# Substitutions in a minibinder against a viral TNase-like protein

The target is a TNase-like domain-containing protein from a viral metagenome, and its sequence here may represent a single domain.

Target sequence: MYLLYFCFSIFVAEVLCRPRYFRPPKYLDTIKYDDCARFIPEIRYAKVVKVYDGDTITVACKYPIRGKQLYRFSVRLAGIDAPELNSNNSNERIHANVSRTNLQGLIFNETVSLENVRIEKYGRLLADVYFHDLHVNAWLLDNEYAIPYYGGKKQKIDYE

Starting binder, 86 residues: MRLNERFTREDAEEKLRELEEFAEEHGYDEPRIRRFIREVREGLRRARNYEEFRRALYRAMASLDSRDLPKEFRAKMNAFITSLNQ

Co-folded model of the target and the binder:
């Protein structure tokens, strides 16, 4: 009885307290910051699967290029700033919904191309987005659904 | 034909006519606006369902030179488009 219980207790302790295996590849030891390229996924064409607001979308494609797995990528439209959906200003919220609704009407569930793709400071892709020959970023500006923005302090707009 | 759960083709045509009449009454009846209205009307005529009409509507919007549109017309056009997206 006690011997069996003792052996069982040892076995349970070993199974439940099993150390994690930490055997990383040795090449990691030699990595230096300046030896690394910034990772920018190579994406040309993708389907718009969500329009979050007037300047941010989610696209989907197989990745890497010859891969079989579908992935979603958050994309901010370069060079523009749309009104905020969660603004304390009710007129801004109205304009934000107009911007989002029209961007969604234009490209939701459509295939777009991405150009000049880079990573912005929050880890999203930052890109010029095209629908056929239409530069979507410019189209949003031309329709006053967004204003020009290239980083820094956001402009304060008096929405009506 | 119903375009979506809330609208028939006739409902959409009436809203388009209202936009056209607004443009004429207020002096916004210019070539780019007439072309836009014509393209939307043709898209509405040809569409077999809402998705085909939505694509035609936004293609007409994409080809409209919207820079320097009169503010009152832009507001009316946005209200028209919004009424069709609901």
């Amino acid at each position: 009885m006690y011997l069996l219980y003792f052996c069982f207790s040892i076995f349970v302790a070993e199974v439940l307290c099993r150390p994690r295996y930490f055997r990383p590849p040795k090449y990691l030891d030699t990595i230096k910051y300046d030896d690394c390229a910034r990772f920018i996924p190579e994406i040309r064409y993708a389907k718009v699967v969500k329009v979050y607001d007037g300047d941010t979308i989610t696209v989907a494609c197989k990745y890497p290029i010859r891969g079989k797995q579908l992935y979603r990528f958050s994309v901010r439209l370069a060079g523009i700033d749309a009104p905020e959906l969660n603004s304390n200003n009710s007129n801004e919220r109205i304009h934000a919904n107009v911007s989002r609704t029209n961007l969604q009407g234009l490209i939701f569930n459509e295939t777009v191309s991405l150009e000049n793709v880079r990573i912005e400071k929050y880890g999203r892709l930052l890109a010029d987005v095209y629908f056929h020959d239409l530069h979507v970023n410019a189209w949003l500006l031309d329709n006053e659904y967004a204003i020009p923005y290239y980083g820094g302090k956001k402009q304060k707009i008096d929405y009506e | 034909m119903r375009l979506n759960e809330r609208f028939t083709r006739e409902d959409a045509e009436e809203k388009l006519r209202e936009l056209e009449e607004f443009a004429e009454e207020h002096g916004y009846d210019e070539p780019r606006i007439r072309r836009f209205i014509r393209e939307v009307r043709e898209g509405l005529r040809r569409a077999r369902n809402y998705e085909e009409f939505r694509r035609a509507l936004y293609r007409a919007m994409a080809s409209l030179d919207s820079r320097d549109l009169p503010k009152e017309f832009r507001a009316k056009m946005n209200a028209f488009i919004t009424s069709l997206n609901q």

The binder covers a largely helical patch of the target that includes Thr101, Asn102, Gly105, Leu106 and Trp139. The patch is flanked by Glu110, on a strand, and by the polar stretch from Asp142 to Tyr145. The binder faces it with helices 3 and 4 and nearby loop residues.

All structures and binding effects described here come from computed models of the complex, not from measurement. Each mutant is made from, and compared with, the best design so far, called the template.

## S66P

The binder's Ser66 lies in the loop between helices 3 and 4. It hydrogen-bonds to the target's Asp142 backbone and to Asn143, against which it also packs. S66P is expected to hurt binding badly.

Proline rests against both target residues but has no hydrogen-bond donor, and the binder's Arg74 also loses its bond to the Asn143 backbone. In this template, the new packing probably cannot make up for those losses.

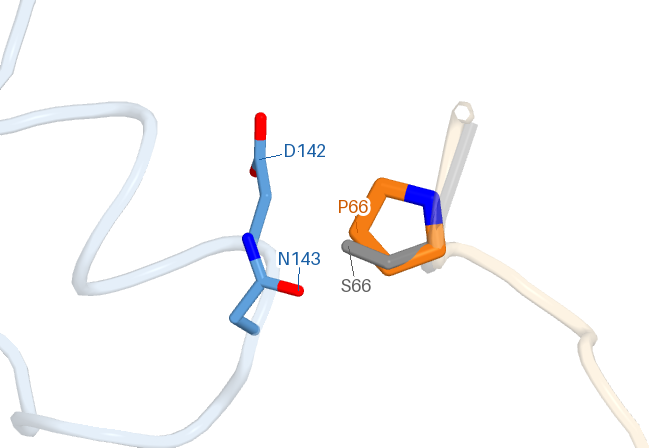
S66P beside target Asp142 and Asn143, with the old side chain in gray, the new one in orange and target residues in blue. Each close-up shows one of several predicted models, with close polar atoms joined by dashes; only those that persist from model to model count as bonds in the text.

## I81V

Ile81, on binder helix 4, only grazes the target's Asn102. Shortening it with I81V is expected to leave binding about the same, so the template keeps isoleucine.

Valine is just as marginal a contact. Trimming one carbon presumably matters little where the side chain hardly reaches the target.

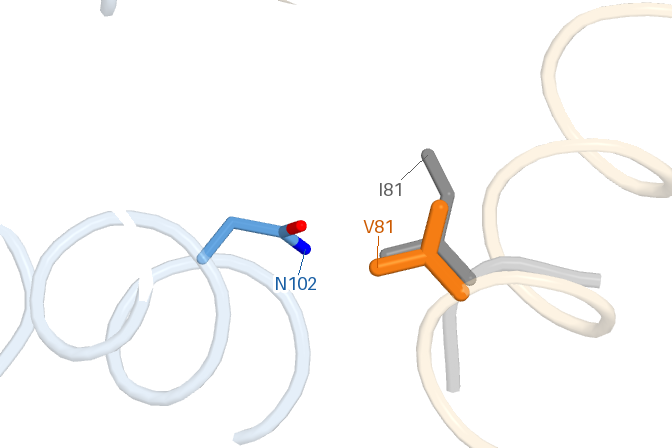
I81V near target Asn102.

## R54N

From binder helix 3, Arg54 forms a salt bridge with the target's Glu110 and a hydrogen bond to the Gly105 backbone. The R54N mutant is expected to hurt binding.

Asparagine finds no stable partner, and the binder's Tyr58 loses its packing on target Trp139. A short, neutral amide seems unable to replace arginine's reach and charge.

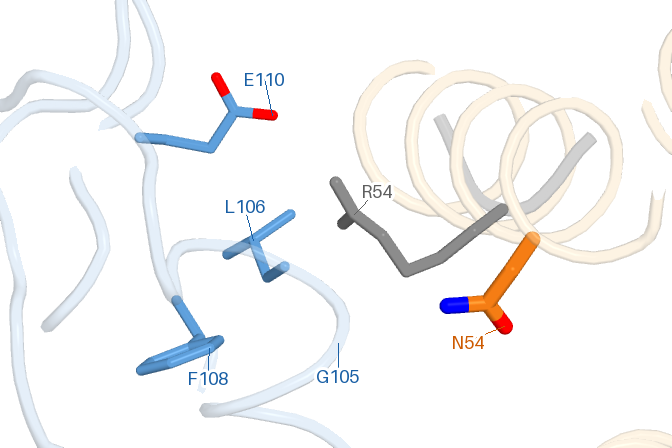
R54N with target Gly105, Leu106, Phe108 and Glu110.

## R55V, S66R, R67I and I81Y

In the binder, Arg55 on helix 3 makes another salt bridge to target Glu110. Ser66 bonds to Asp142 and Asn143, its loop neighbor Arg67 packs against Asp142, and Ile81 brushes Asn102. Together, the four substitutions are expected to hurt severely.

The mutant has no reliable binding pose, so new contacts cannot be read. Losing a salt bridge while remodeling the loop could be responsible, but no single substitution can be blamed.

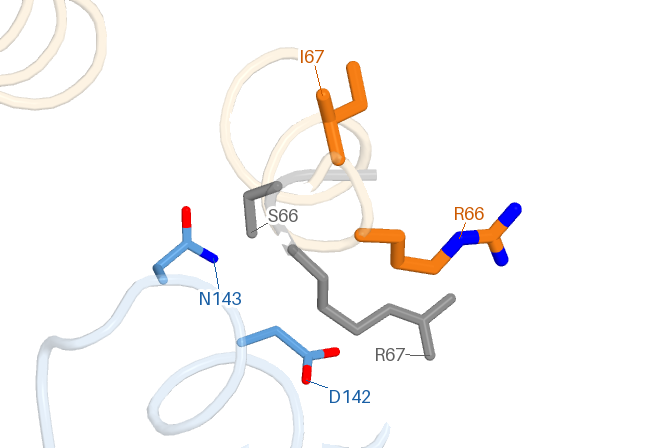
S66R and R67I, overlaid on the template's pose, near target Asp142 and Asn143.

## N78I

Asn78, on binder helix 4, hydrogen-bonds to the target's Tyr145. A large loss of binding is expected from N78I.

This substitution alone leaves the model unsure where the binder sits. Isoleucine is close to asparagine in size, but its branched hydrocarbon side chain cannot hydrogen-bond, which suggests that the polar link to Tyr145 helps position helix 4.

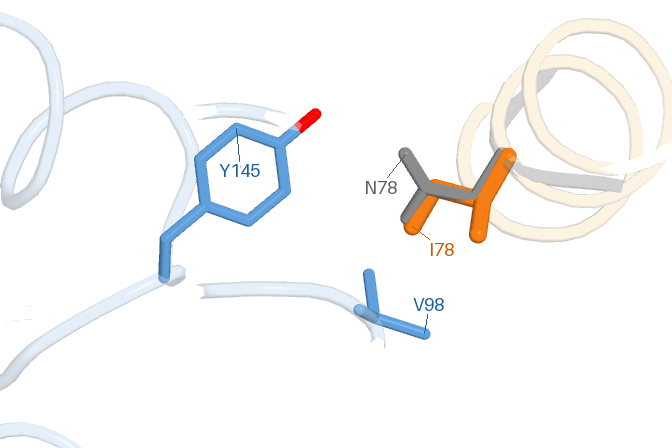
N78I, overlaid on the template's pose, with target Val98 and Tyr145.

## R55Y, M61F, R67N and R74V

The binder's Arg55 pairs with target Glu110, Met61 on helix 3 packs on Trp139, and Arg67 leans on Asp142. Arg74, on helix 4, bonds to the Asn143 backbone and lies against Glu144 in a salt bridge. Replacing all four is expected to hurt greatly.

No dependable pose emerges. Removing three arginines that face acidic residues is a plausible cause, though the effect of Phe61 cannot be separated from the rest.

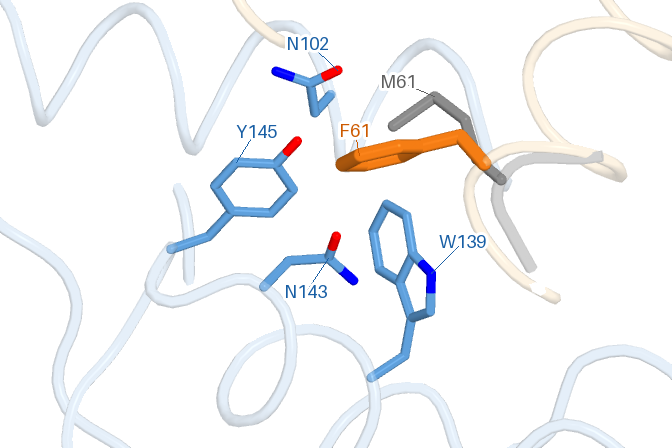
M61F, overlaid on the template's pose, among target Asn102, Trp139, Asn143 and Tyr145.

## R54I

The template still has Arg54, linked to the target's Glu110 and Gly105 backbone. With R54I, the substitution is expected to hurt by a wide margin.

Isoleucine makes no lasting contact, the binder shifts on the target, and its Tyr58 again comes away from Trp139. Since both a polar and a nonpolar replacement disturb that packing, the long, charged arginine probably holds helix 3 in place.

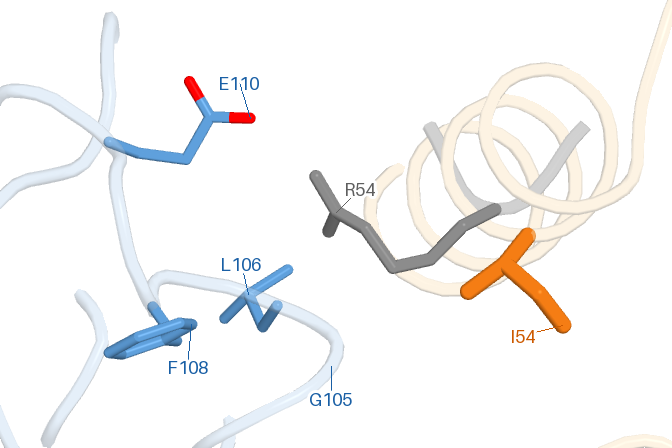
R54I with target Gly105, Leu106, Phe108 and Glu110.

## E51R, R55L, Y58F and N78E

The binder's Glu51, on helix 3, sits near the like charge of target Glu110, with which Arg55 pairs. Tyr58 hydrogen-bonds to Asn102 and packs across Asn102, Gly105, Leu106 and Trp139, while Asn78 bonds to Tyr145. This combination is expected to hurt considerably.

The binder cannot be placed with confidence. Arg51 might in principle relieve a repulsion, but any such benefit is hidden in a mutant that also gives up the Arg55 salt bridge and alters two hydrogen-bonding residues.

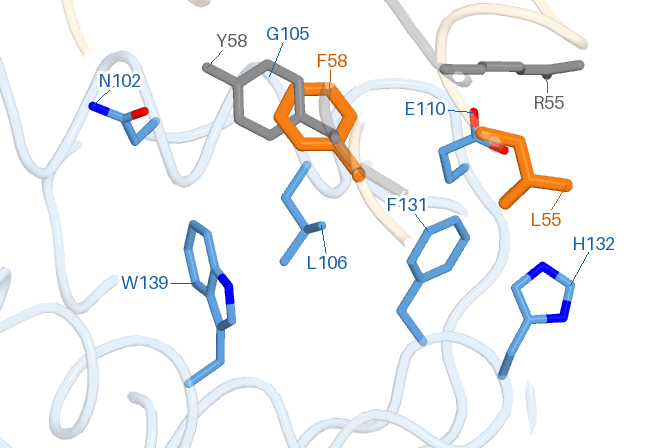
Y58F and R55L with target residues including Asn102, Leu106, Glu110 and Trp139.

## M61H

The binder's Met61 packs against the target's Trp139. M61H is expected to help, and the mutant becomes the template.

Histidine keeps the Trp139 contact and also packs on Tyr145 and hydrogen-bonds to it. The binder's Asn78 gains packing against Val98 and Tyr145. A small ring with polar nitrogens likely suits this spot because the target's aromatic residues offer both flat surfaces and a hydrogen-bond partner.

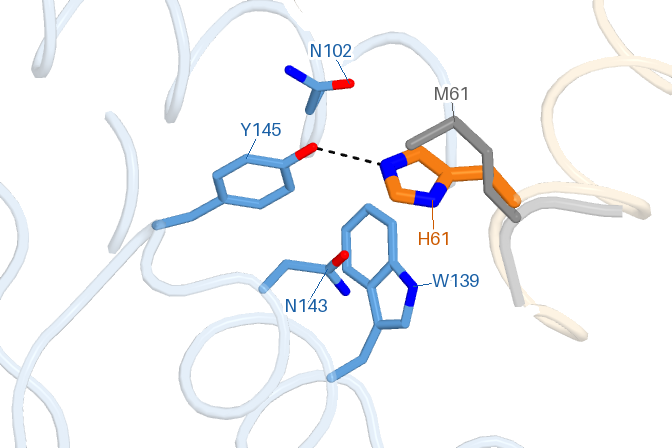
M61H among target Asn102, Trp139, Asn143 and Tyr145.

## R54F, R55H, A62T and N78F

Binder Arg54 and Arg55 both pair with target Glu110, and Arg54 also bonds to Gly105. Ala62, on helix 3, lightly touches Leu106, Leu134 and Trp139. Asn78 packs on Val98 and Tyr145 and bonds to the latter. The four substitutions are expected to hurt binding heavily.

The modelled pose is unreliable. Both salt-bridging arginines and the Asn78 amide are gone, which could account for the result and leaves Thr62 impossible to judge.

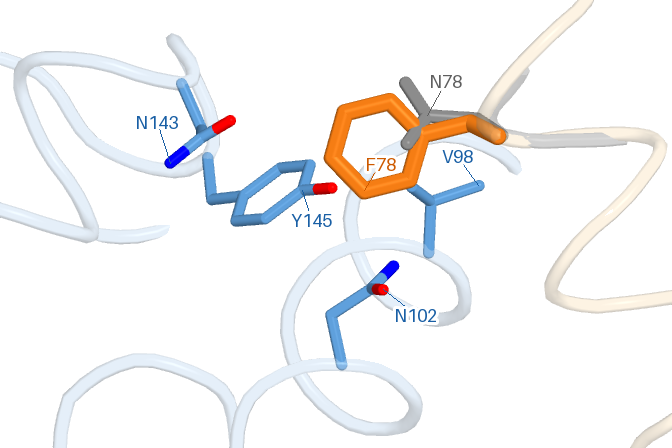
N78F, overlaid on the template's pose, with target Val98, Asn102, Asn143 and Tyr145.

## S66H

In the His61 template, binder Ser66 still bonds to the target's Asp142 backbone and both bonds to and packs on Asn143. S66H is expected to hurt.

Histidine preserves the interactions with Asn143 but loses the bond to Asp142. The ring may be too large to approach the backbone as serine's hydroxyl does.

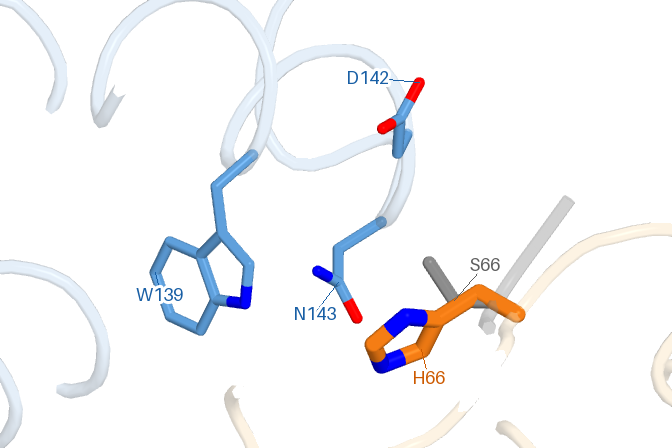
S66H near target Trp139, Asp142 and Asn143.

## Y58F

In the current template, binder Tyr58 hydrogen-bonds to target Asn102 and packs on Asn102, Gly105 and Leu106. Removing its hydroxyl with Y58F is expected to help, so Phe58 joins His61 in the template.

The ring keeps its packing. Target Asn102 now bonds to the binder's His61, and binder Asn85 gains a bond to the Thr101 backbone. The hydroxyl may be dispensable because histidine can take over its partner. Y58F also appeared in an unfavorable combination earlier, a reminder that a group's outcome says little about each member.

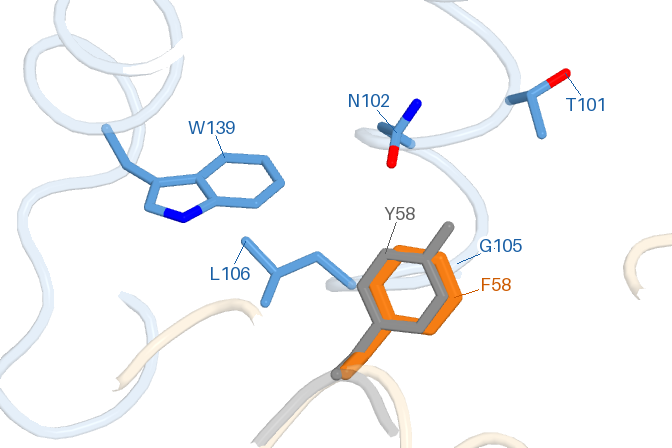
Y58F with target Thr101, Asn102, Gly105, Leu106 and Trp139.

## S66K

Binder Ser66 retains its bonds to target Asp142 and Asn143 in the updated template. Lysine at this position is expected to hurt a great deal.

Like histidine, it keeps the Asn143 interactions and loses the Asp142 backbone bond. The binder's Arg67 also stops packing on Asp142, and Arg74 on Asn143 and Glu144. Although a positive charge looks suited to this acidic stretch, no salt bridge forms with the lysine, and its length may push the neighbors away.

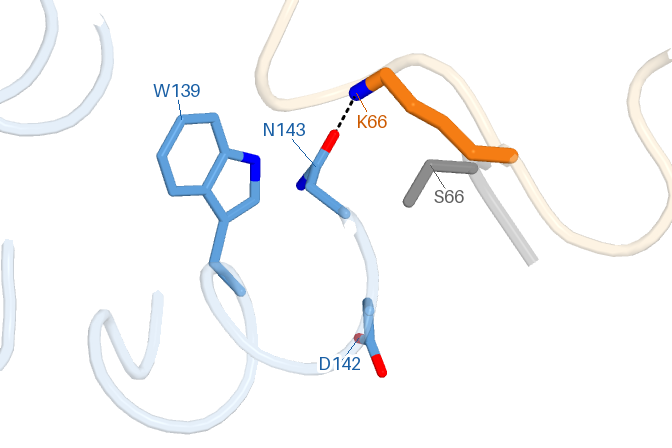
S66K near target Trp139, Asp142 and Asn143.

## F58M, A62R, S66G and R67A

The binder's Phe58 covers target Asn102, Gly105 and Leu106, and Ala62 skims Leu106, Leu134 and Trp139. In the loop, Ser66 bonds to Asp142 and Asn143, and Arg67 packs on Asp142. Binding is expected to be hurt sharply by this set.

The model settles on no trustworthy pose. A large, charged arginine may fit poorly among the hydrophobic residues facing position 62, but the lost ring and the stripped loop side chains are also possible causes.

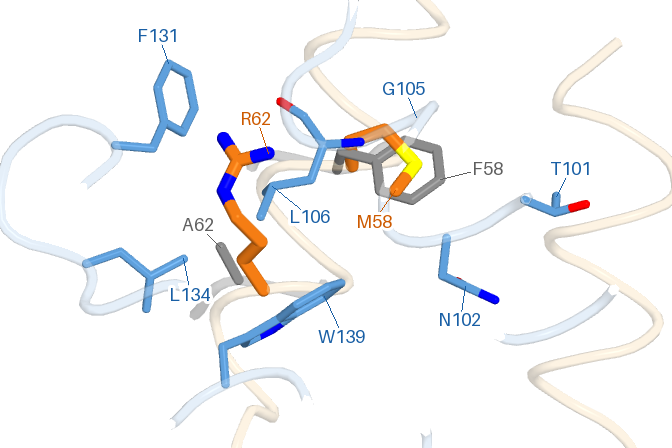
F58M and A62R, overlaid on the template's pose, with target residues including Asn102, Leu106, Leu134 and Trp139.

## N78D

Binder Asn78 packs against target Val98 and Tyr145 and hydrogen-bonds to Tyr145. The change to aspartate is expected to hurt.

Asp78 keeps these contacts, so the local fit does not explain the result. The losses appear in the binder's loop, where Ser66 lets go of Asn143 and Arg67 of Asp142. Added negative charge may be unwelcome near the target's acidic stretch. Taken with N78I, this suggests a preference for a polar but neutral side chain.

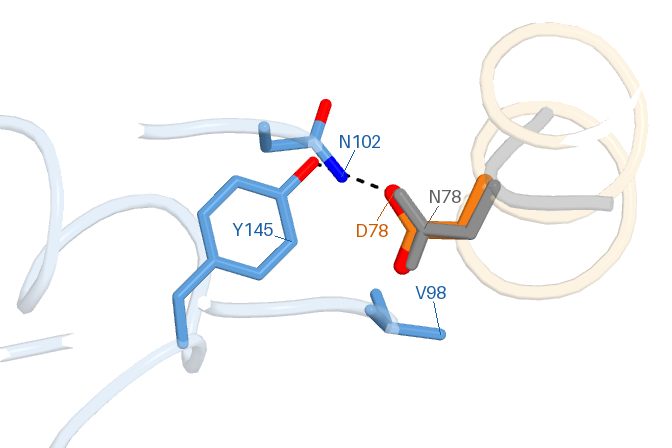
N78D with target Val98, Asn102 and Tyr145.

## A62V, S66P, I81V and T82V

Three of these binder residues make only glancing contact with the target: Ala62 with Leu106, Leu134 and Trp139, Ile81 with Asn102, and Thr82, on helix 4, with Val98 and Thr101. Ser66 bonds to Asp142 and Asn143. The combined mutant is expected to help and becomes the template.

Val62 packs on Leu134, Val82 on Val98 and Thr101, and Pro66 on Asp142 and Asn143, while Val81 stays peripheral. Binder Phe58 gains packing on Trp139, and Arg54 on Gly105. Binder Glu51 no longer sits close to Glu110, although Arg67 stops packing on Asp142 and Arg74 on Asn143.

Better hydrophobic packing is a reasonable explanation, but no substitution can be credited individually. In the starting design, I81V was neutral and S66P strongly unfavorable. Here Arg74 keeps the Asn143 backbone bond that it lost with S66P alone, so proline's effect may depend on its surroundings.

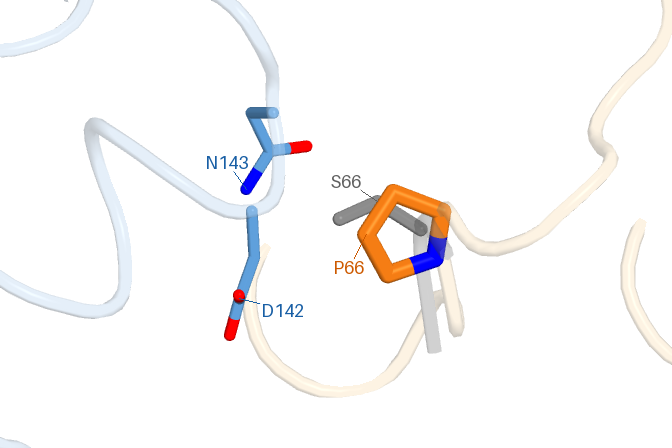
S66P beside target Asp142 and Asn143.

## The resulting design

The best design overall carries Y58F, M61H, A62V, S66P, I81V and T82V. It is predicted to bind far better than the starting design, and its interface is modelled with confidence.

Final binder: MRLNERFTREDAEEKLRELEEFAEEHGYDEPRIRRFIREVREGLRRARNYEEFRRALFRAHVSLDPRDLPKEFRAKMNAFVVSLNQ

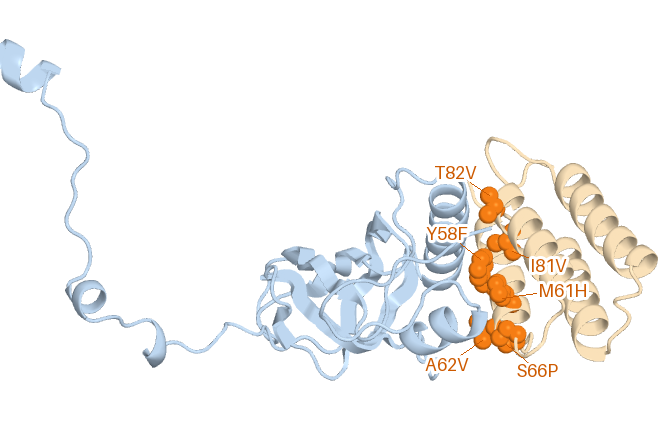
The whole final complex, with the target in pale blue, the binder in pale orange and side chains that differ from the start as orange spheres.

## What this target wants from a binder

The predictions favor positive charge opposite the acidic residues flanking the site, with binder Arg54 and Arg55 facing target Glu110 and Arg74 facing Glu144. The case is clearest for Arg54, since the other two were replaced only in combinations.

In the center, they favor phenylalanine at binder position 58, over target Gly105 and Leu106, together with histidine at 61, which packs on Trp139 and bonds to Asn102 and Tyr145. Position 78 does best with a neutral amide bonded to Tyr145. Valines at 62 and 82 add packing against Leu134 and against Val98 and Thr101, though they are supported only as part of a group. Position 81 accepts isoleucine or valine.

Binder position 66 appears to need a compact residue, either serine for its hydrogen bonds or proline in the final design's setting. The predictions argue against histidine or lysine there, isoleucine or aspartate at 78, short uncharged replacements for Arg54, and combinations that remove the arginines facing the target's acidic residues.